# Designing an antibody against a cellulose binding domain

The target is a cellulose binding domain-containing protein from uncultured Acetatifactor sp.

Target sequence: MVTAKVVTSWESGGATYFQYDLTLSNETDTRQDGWTIRLTFSSDITLQNGWNGNYEVNGNVLTISSMDYNAKIEKGGSVDDVGFVIQTDADCTLGN

Starting antibody Fv, numbered sequentially along each chain: VH: EVKLLESGPGLVQPSQTLSLTCTVSGFPYNFPAVSWVRQPPGKGLEWIAAIFFMDYAKYNSALKSRLSINRDTSKSQVFLKMNSLQTEDTAIYFCTRYTGFTGFGYWGPGTMVTVSS VL: DIQMTQSPPSLSASLGDKVTITCQASQDVDYYVAWYQQKPGKAPRQLIRYTSTLSLGTPSRFSGSGSGRDFSFSISNVASEDIASYYCLQSDDDPTFGAGTKLEIK

All structures and binding outcomes here are computational estimates, and none has been measured.

## Trial 1: heavy Thr99 to Arg

The starting design is our first reference, the running best against which mutations are judged. Its heavy Thr99, in CDR-H3, only grazes target Asp21 and Asp81. What does a long, positive side chain do beside these acids?

Result: Predicted binding is weaker, and the reference stays. Arg99 forms a salt bridge with Asp21, hydrogen-bonds to the Asp80 backbone and lies against Asp81, while heavy Phe53 loses target Gln48. Fitting arginine in may cost more than its contacts return.

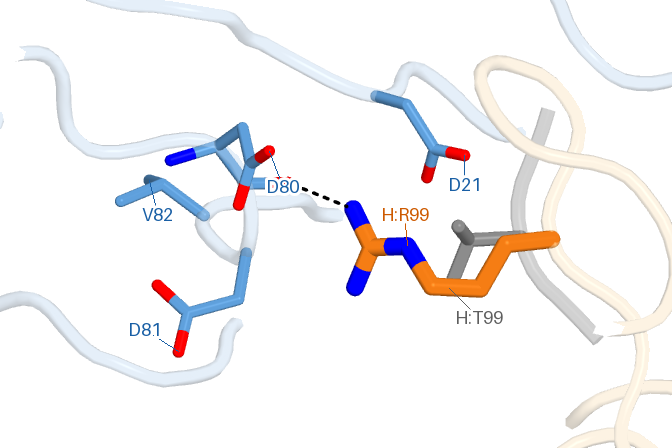
Heavy Thr99 to Arg near target Asp21, Asp80 and Asp81, with the old side chain gray, the new one orange and target residues blue. Each close-up shows one of several predicted models, with close polar atoms joined by dashes; the discussion ignores those that don't recur across predictions.

## Trial 2: heavy Phe101 to Tyr, light Tyr50 to Gln

Heavy Phe101, in CDR-H3, covers target Thr3, Ala4, Lys5, Asp21, Leu22 and Thr23. Light Tyr50, in CDR-L2, brushes Thr3. What happens when one gains a hydroxyl and the other loses its ring?

Result: The pair is predicted to diminish binding and is dropped. Tyr101 hydrogen-bonds to Thr23 but leaves Ala4, Asp21 and Leu22, and heavy Gly100 loses its backbone bond to Asp21. Gln50 just reaches Thr23. A shifted CDR-H3 is plausible, though either mutation could be responsible.

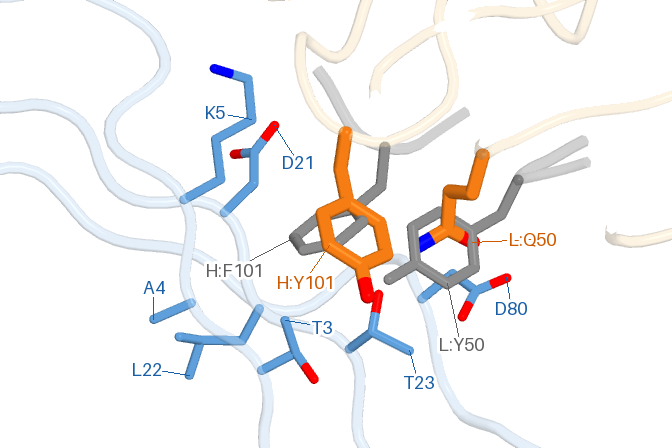
Heavy Phe101 to Tyr and light Tyr50 to Gln, with target Thr3, Lys5, Asp21 and Thr23.

## Trial 3: light Val33 to Leu

Light Val33, in CDR-L1, has no lasting contact with the target. Does an extra carbon matter here?

Result: Predicted binding is essentially unchanged, so valine stays. Leu33 is likewise out of contact.

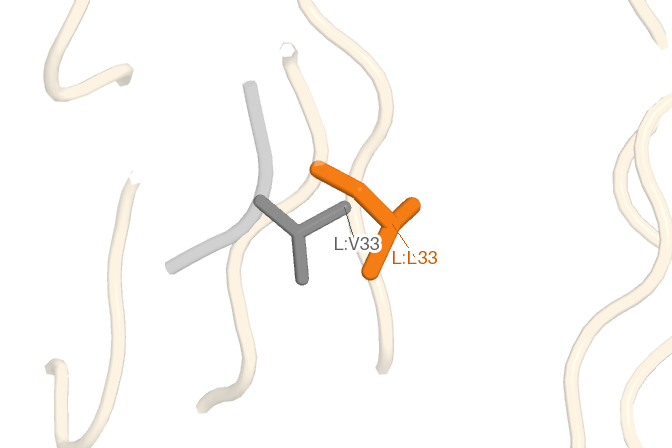
Light Val33 to Leu, with no target residue near enough to draw.

## Trial 4: heavy Phe31 to Asn

Heavy Phe31, in CDR-H1, rests against target Trp51. How does a small polar amide compare with this aromatic pairing?

Result: The mutation is predicted to boost binding and enters the reference. Asn31 makes no stable contact, but heavy Pro28 now meets target Tyr69, and light Asp92 loses its salt bridge to target Lys5. Removing the ring may let CDR-H1 settle differently, although the contacts alone do not explain the gain.

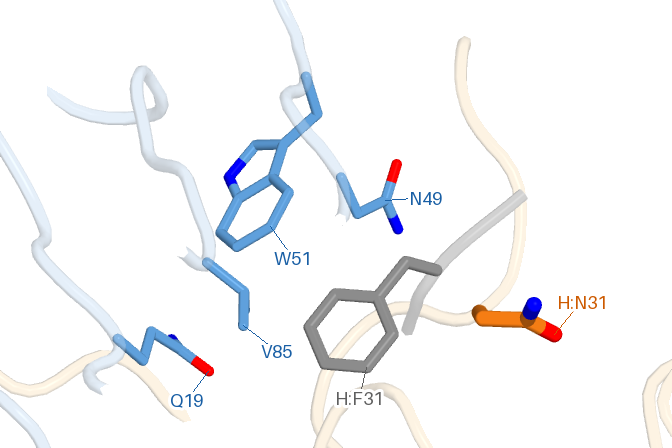
Heavy Phe31 to Asn beside target Asn49, Trp51 and Val85.

## Trial 5: heavy Val34 to Ile

Heavy Val34, also in CDR-H1, holds no contact with the target. What follows from enlarging it?

Result: The mutation is computed to be neutral and is left out. Ile34 also stays clear of the target, and its extra methyl group seems tolerated.

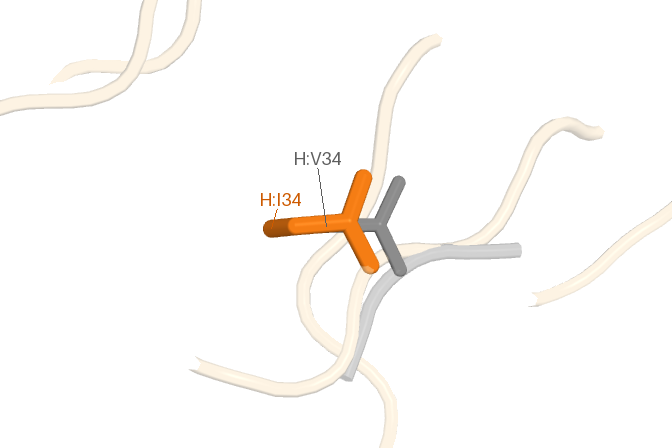
Heavy Val34 to Ile, with no target residue in range.

## Trial 6: heavy Tyr98 to Phe

Heavy Tyr98, in CDR-H3, skims target Val7. What is its hydroxyl worth?

Result: Predicted binding holds level, and the reference keeps tyrosine. Phe98 skims Val7 too, suggesting that the hydroxyl adds little. The salt bridge from light Asp92 to target Lys5 returns without evident benefit.

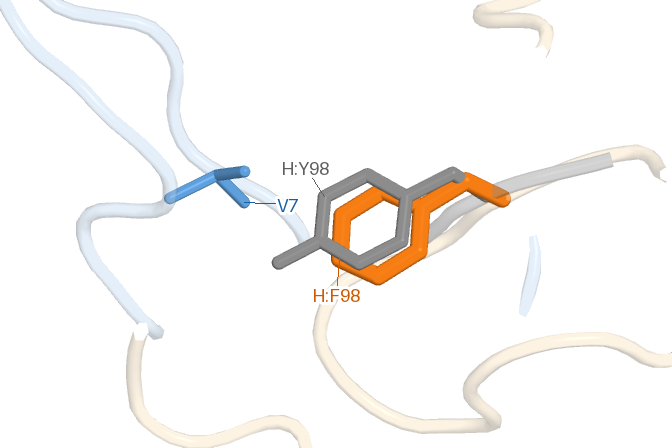
Heavy Tyr98 to Phe next to target Val7.

## Trial 7: heavy Phe53 to Leu

In the reference, heavy Phe53 of CDR-H2 lies on target Asn49, Trp51 and Val85. How does a branched hydrophobic side chain serve in place of the ring?

Result: Leucine is computed to be unfavorable, so Phe53 remains. Leu53 touches the same three residues, which leaves the loss unexplained by contacts. A broad, flat ring probably covers these strands more closely.

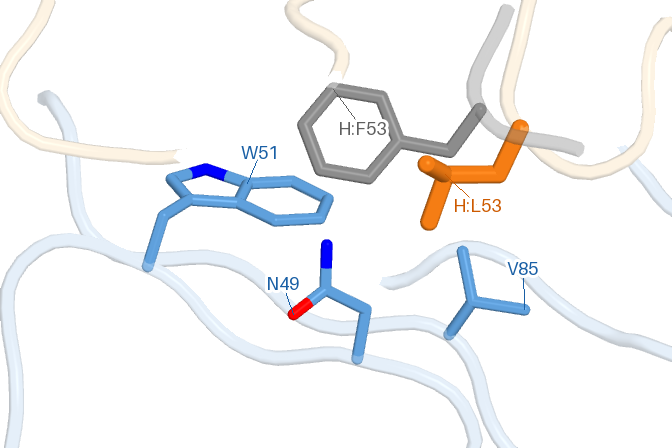
Heavy Phe53 to Leu against target Asn49, Trp51 and Val85.

## Trial 8: heavy Gly100 to Glu

Heavy Gly100, in CDR-H3, hydrogen-bonds through its backbone to target Asp21, with target Lys5 nearby. What does an acidic side chain do here?

Result: Predicted binding is much weaker, and glycine is retained. The complex can no longer be modelled reliably, so its contacts are unknown. Glutamate may crowd this close approach, repel Asp21 or disturb a backbone shape that needs glycine.

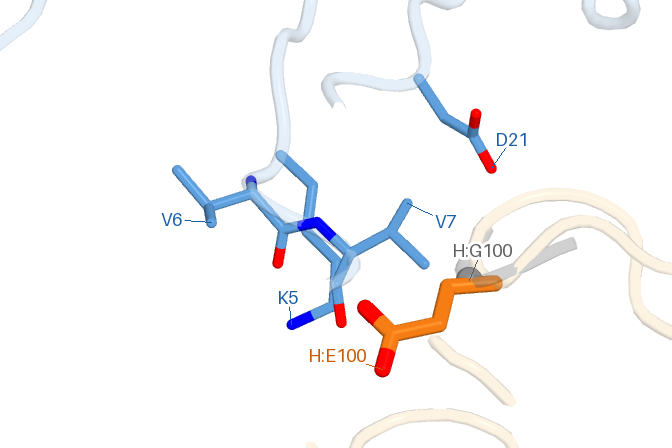
Heavy Gly100 to Glu with target Lys5, Val7 and Asp21.

## Trial 9: heavy Tyr56 to His

Heavy Tyr56, in CDR-H2, sits against target Thr8 and Trp10. How does a smaller ring containing nitrogen fare?

Result: Predicted binding is stronger, and His56 joins the reference. It keeps both contacts and adds a hydrogen bond to Thr8, while light Asp92 regains its salt bridge to target Lys5. Imidazole likely suits this spot because it can both pack against tryptophan and bond with threonine.

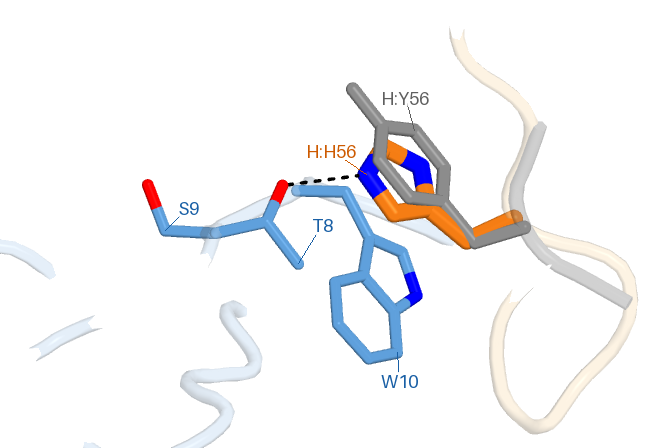
Heavy Tyr56 to His beside target Thr8, Ser9 and Trp10.

## Trial 10: heavy Tyr29 to Val, heavy Phe101 to Trp

Heavy Tyr29, in CDR-H1, leans on target Trp51 and Asn52 and hydrogen-bonds to Asp81. Heavy Phe101 still covers the strands from Thr3 to Lys5 and Asp21 to Thr23. What if the first shrinks and the second grows?

Result: Together they are predicted to diminish binding sharply, and both are discarded. Val29 loses hold of the target, and Trp101 keeps only Thr3, Asp21 and Thr23. The larger ring may fit poorly, but two patches change at once and the blame cannot be divided.

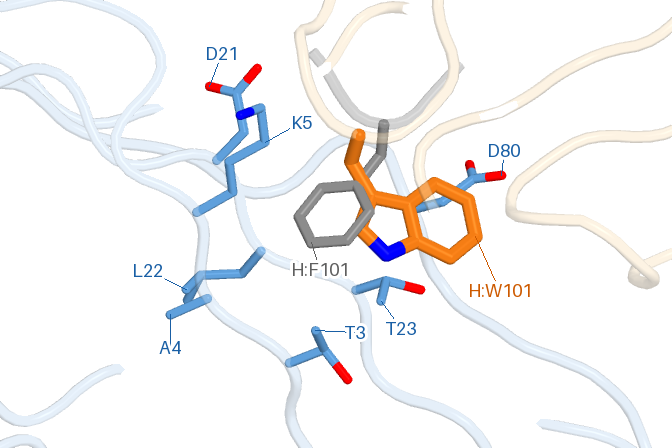
Heavy Phe101 to Trp with target Thr3, Lys5, Asp21 and Thr23.

## Trial 11: heavy Thr102 to Arg, light Ser91 to Tyr

Heavy Thr102, in CDR-H3, contacts Asp80 in a target loop. Light Ser91, in CDR-L3, hardly reaches target Lys5. What do two larger side chains bring?

Result: The pair is computed to be favorable and is carried into the reference. Arg102 adds a salt bridge to Asp80, and both light Tyr91 and heavy Gly100 gain backbone hydrogen bonds with Lys5. Light Asp92 loses its backbone bond to Lys5, and heavy Tyr29 and Arg97 lose their polar links to target Asp81. Charge pairing and a better-held Lys5 may both help, but neither mutation earns the credit alone.

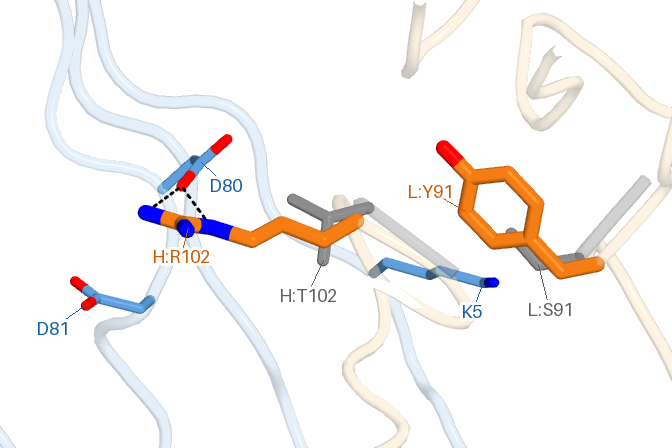
Heavy Thr102 to Arg and light Ser91 to Tyr near target Lys5, Asp80 and Asp81.

## Trial 12: light Tyr32 to Arg

Light Tyr32, in CDR-L1, lies along target Lys5. How does arginine behave in its place?

Result: Arginine is predicted to diminish binding and is set aside. It still touches Lys5, bringing two positive charges together, which probably explains the loss. Lys5 also trades its bonds with heavy Gly100 and light Tyr91 for a backbone bond and salt bridge with light Asp92, and heavy Arg102 packs less against target Asp80.

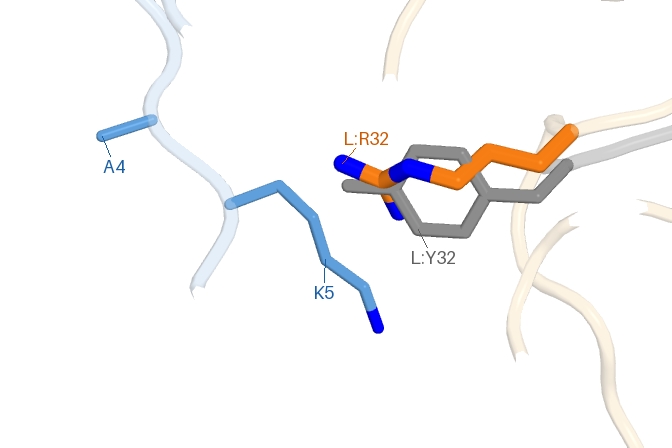
Light Tyr32 to Arg beside target Ala4 and Lys5.

## Trial 13: heavy Tyr98 to Phe

In the present reference, heavy Tyr98 grazes target Lys5 as well as Val7. Does this setting change the value of its hydroxyl?

Result: Again there is no clear change in predicted binding, and Tyr98 stays. Phe98 brushes only Val7. The contacts around Lys5 and Asp80 shift just as in trial 12, suggesting that the penalty there comes from arginine itself.

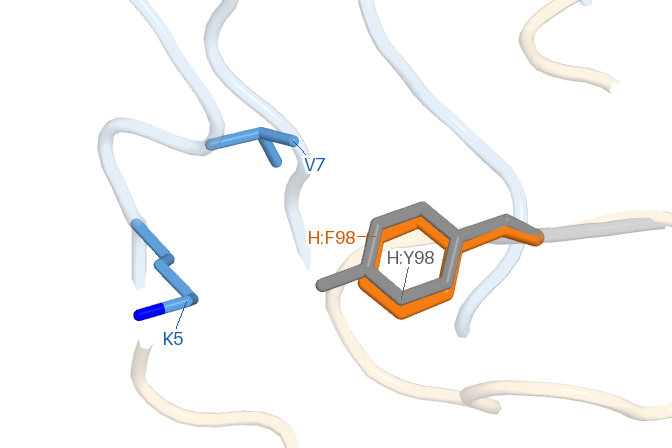
Heavy Tyr98 to Phe with target Lys5 and Val7.

## Trial 14: heavy Tyr29 to Phe, heavy Arg102 to Thr

Heavy Tyr29 rests on target Trp51 and Asn52, and heavy Arg102 pairs with target Asp80. What follows from removing the hydroxyl and restoring threonine?

Result: Predicted binding is about the same, and the reference stands. Neither Phe29 nor Thr102 keeps a stable contact. Unless the two effects cancel, the Arg102 salt bridge appears dispensable, which hints at a role for light Tyr91 in the earlier gain.

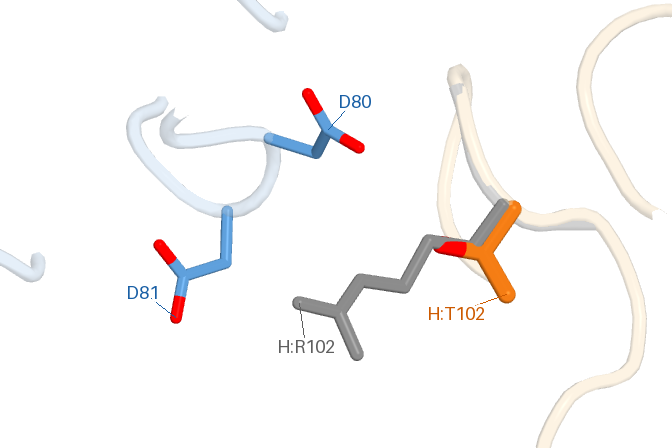
Heavy Arg102 to Thr near target Asp80 and Asp81.

## Trial 15: heavy Pro28 to Leu, heavy Tyr29 to Arg

In CDR-H1, heavy Pro28 now only skims target Asn52 and Tyr69, while heavy Tyr29 contacts Trp51 and Asn52. How does the loop respond to replacing both?

Result: The pair is computed to be neutral and is not adopted. Leu28 falls out of contact, and Arg29 lies against Tyr69. This edge seems adaptable, so losing Tyr29 is unlikely to explain trial 10 by itself.

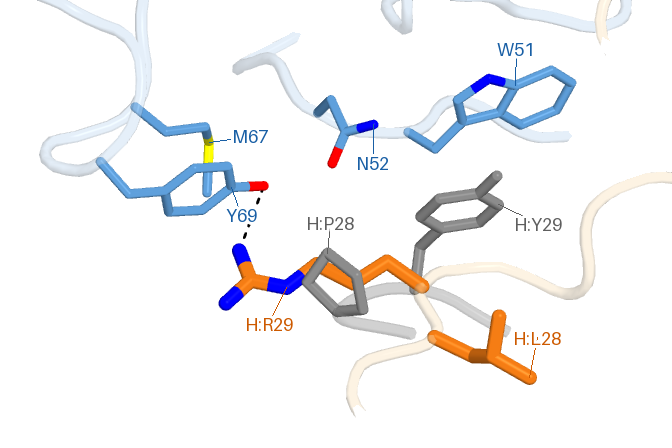
Heavy Pro28 to Leu and Tyr29 to Arg with target Trp51, Asn52 and Tyr69.

## Trial 16: light Tyr32 to Phe

Light Tyr32 still flanks target Lys5. What happens if only its hydroxyl goes?

Result: Predicted binding barely moves, and tyrosine is kept. Phe32 preserves the Lys5 contact, though heavy Arg102 packs less against target Asp80. Taken with trial 12, this suggests that an uncharged ring suits the lysine, with or without a hydroxyl.

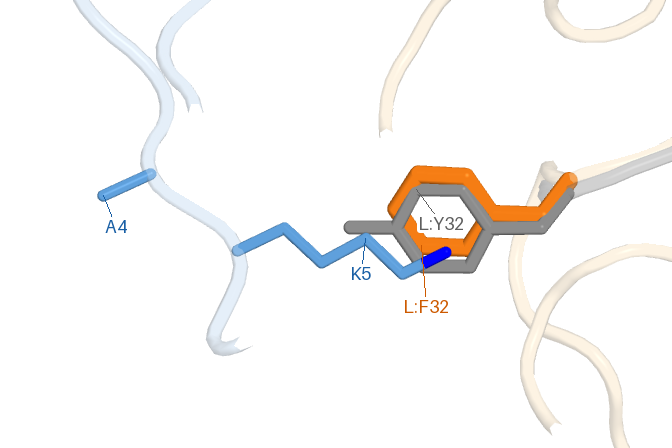
Light Tyr32 to Phe beside target Ala4 and Lys5.

## Trial 17: heavy Pro28 to Ser, heavy Phe101 to Tyr

Heavy Pro28 grazes target Asn52 and Tyr69, and heavy Phe101 spans the strands bearing Lys5 and Asp21. What does a hydroxyl at each position do?

Result: Predicted binding is weaker, so neither is kept. Ser28 hydrogen-bonds to Asn52, but Tyr101 touches only Thr23 and Asp80, and heavy Gly100 loses its bond to Lys5. Each replacement of Phe101 has reduced its coverage, making it the likelier cause, though it is never mutated alone.

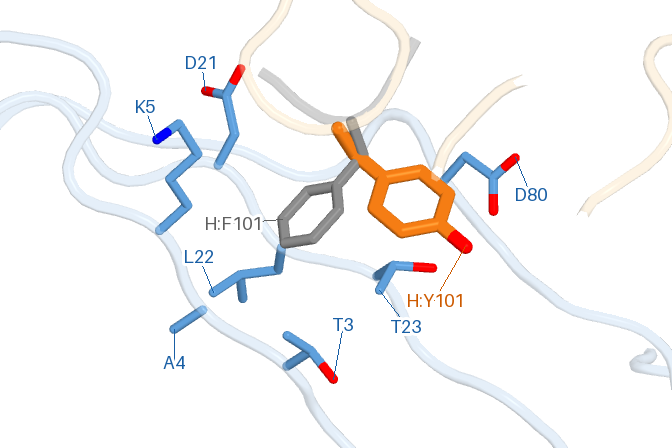
Heavy Phe101 to Tyr with target Lys5, Asp21, Thr23 and Asp80.

## Trial 18: light Thr51 to Ala

Light Thr51, in CDR-L2, makes no lasting target contact. Does trimming it matter?

Result: The mutation is predicted to leave binding much as it is, and threonine stays. Ala51 is also clear of the target.

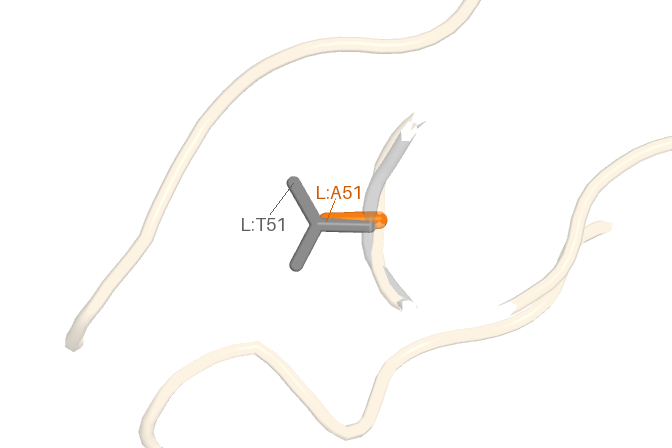
Light Thr51 to Ala, with no target residue close enough to show.

## The best design

The best design is the reference from trial 11, carrying heavy Phe31 to Asn, Tyr56 to His and Thr102 to Arg, plus light Ser91 to Tyr. Its interface is modelled with confidence, and its predicted binding is far stronger than the starting design's.

Final sequences: VH: EVKLLESGPGLVQPSQTLSLTCTVSGFPYNNPAVSWVRQPPGKGLEWIAAIFFMDHAKYNSALKSRLSINRDTSKSQVFLKMNSLQTEDTAIYFCTRYTGFRGFGYWGPGTMVTVSS VL: DIQMTQSPPSLSASLGDKVTITCQASQDVDYYVAWYQQKPGKAPRQLIRYTSTLSLGTPSRFSGSGSGRDFSFSISNVASEDIASYYCLQYDDDPTFGAGTKLEIK

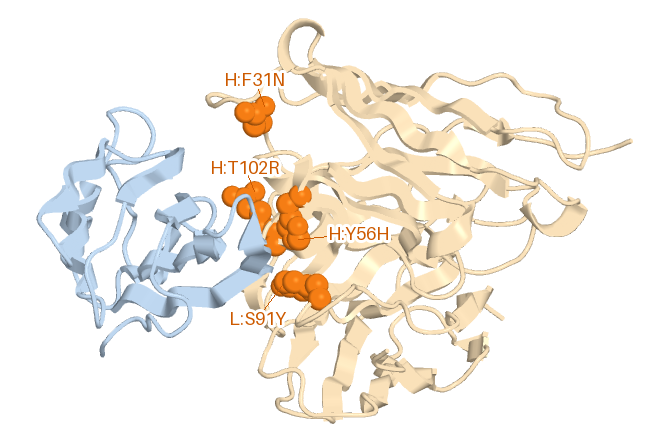
The final complex, with the target pale blue, the antibody pale orange and side chains that differ from the start as orange spheres.

## What this target wants

At the strands bearing target Lys5 and Asp21, the predictions favor glycine at heavy 100 for close backbone bonding and phenylalanine at heavy 101 for broad coverage. Lys5 is well served by an uncharged aromatic at light 32 and the backbone of light Tyr91.

In CDR-H2, they favor phenylalanine at heavy 53 over target Asn49 and Val85, and histidine at heavy 56 against Thr8 and Trp10. Heavy Phe52 and Met54 also pack nearby but are untested. Near target Trp51, asparagine is preferred to phenylalanine at heavy 31, while heavy 28 and 29 seem more forgiving. Target Asp80 pairs with light Arg49 and heavy Arg102, though the latter appears optional.

The predictions discourage glutamate at heavy 100, arginine at heavy 99 or light 32, leucine at heavy 53, and probably larger rings at heavy 101. Conservative changes away from the interface offer little, and a new salt bridge or hydrogen bond seems worthwhile only when the surrounding fit survives.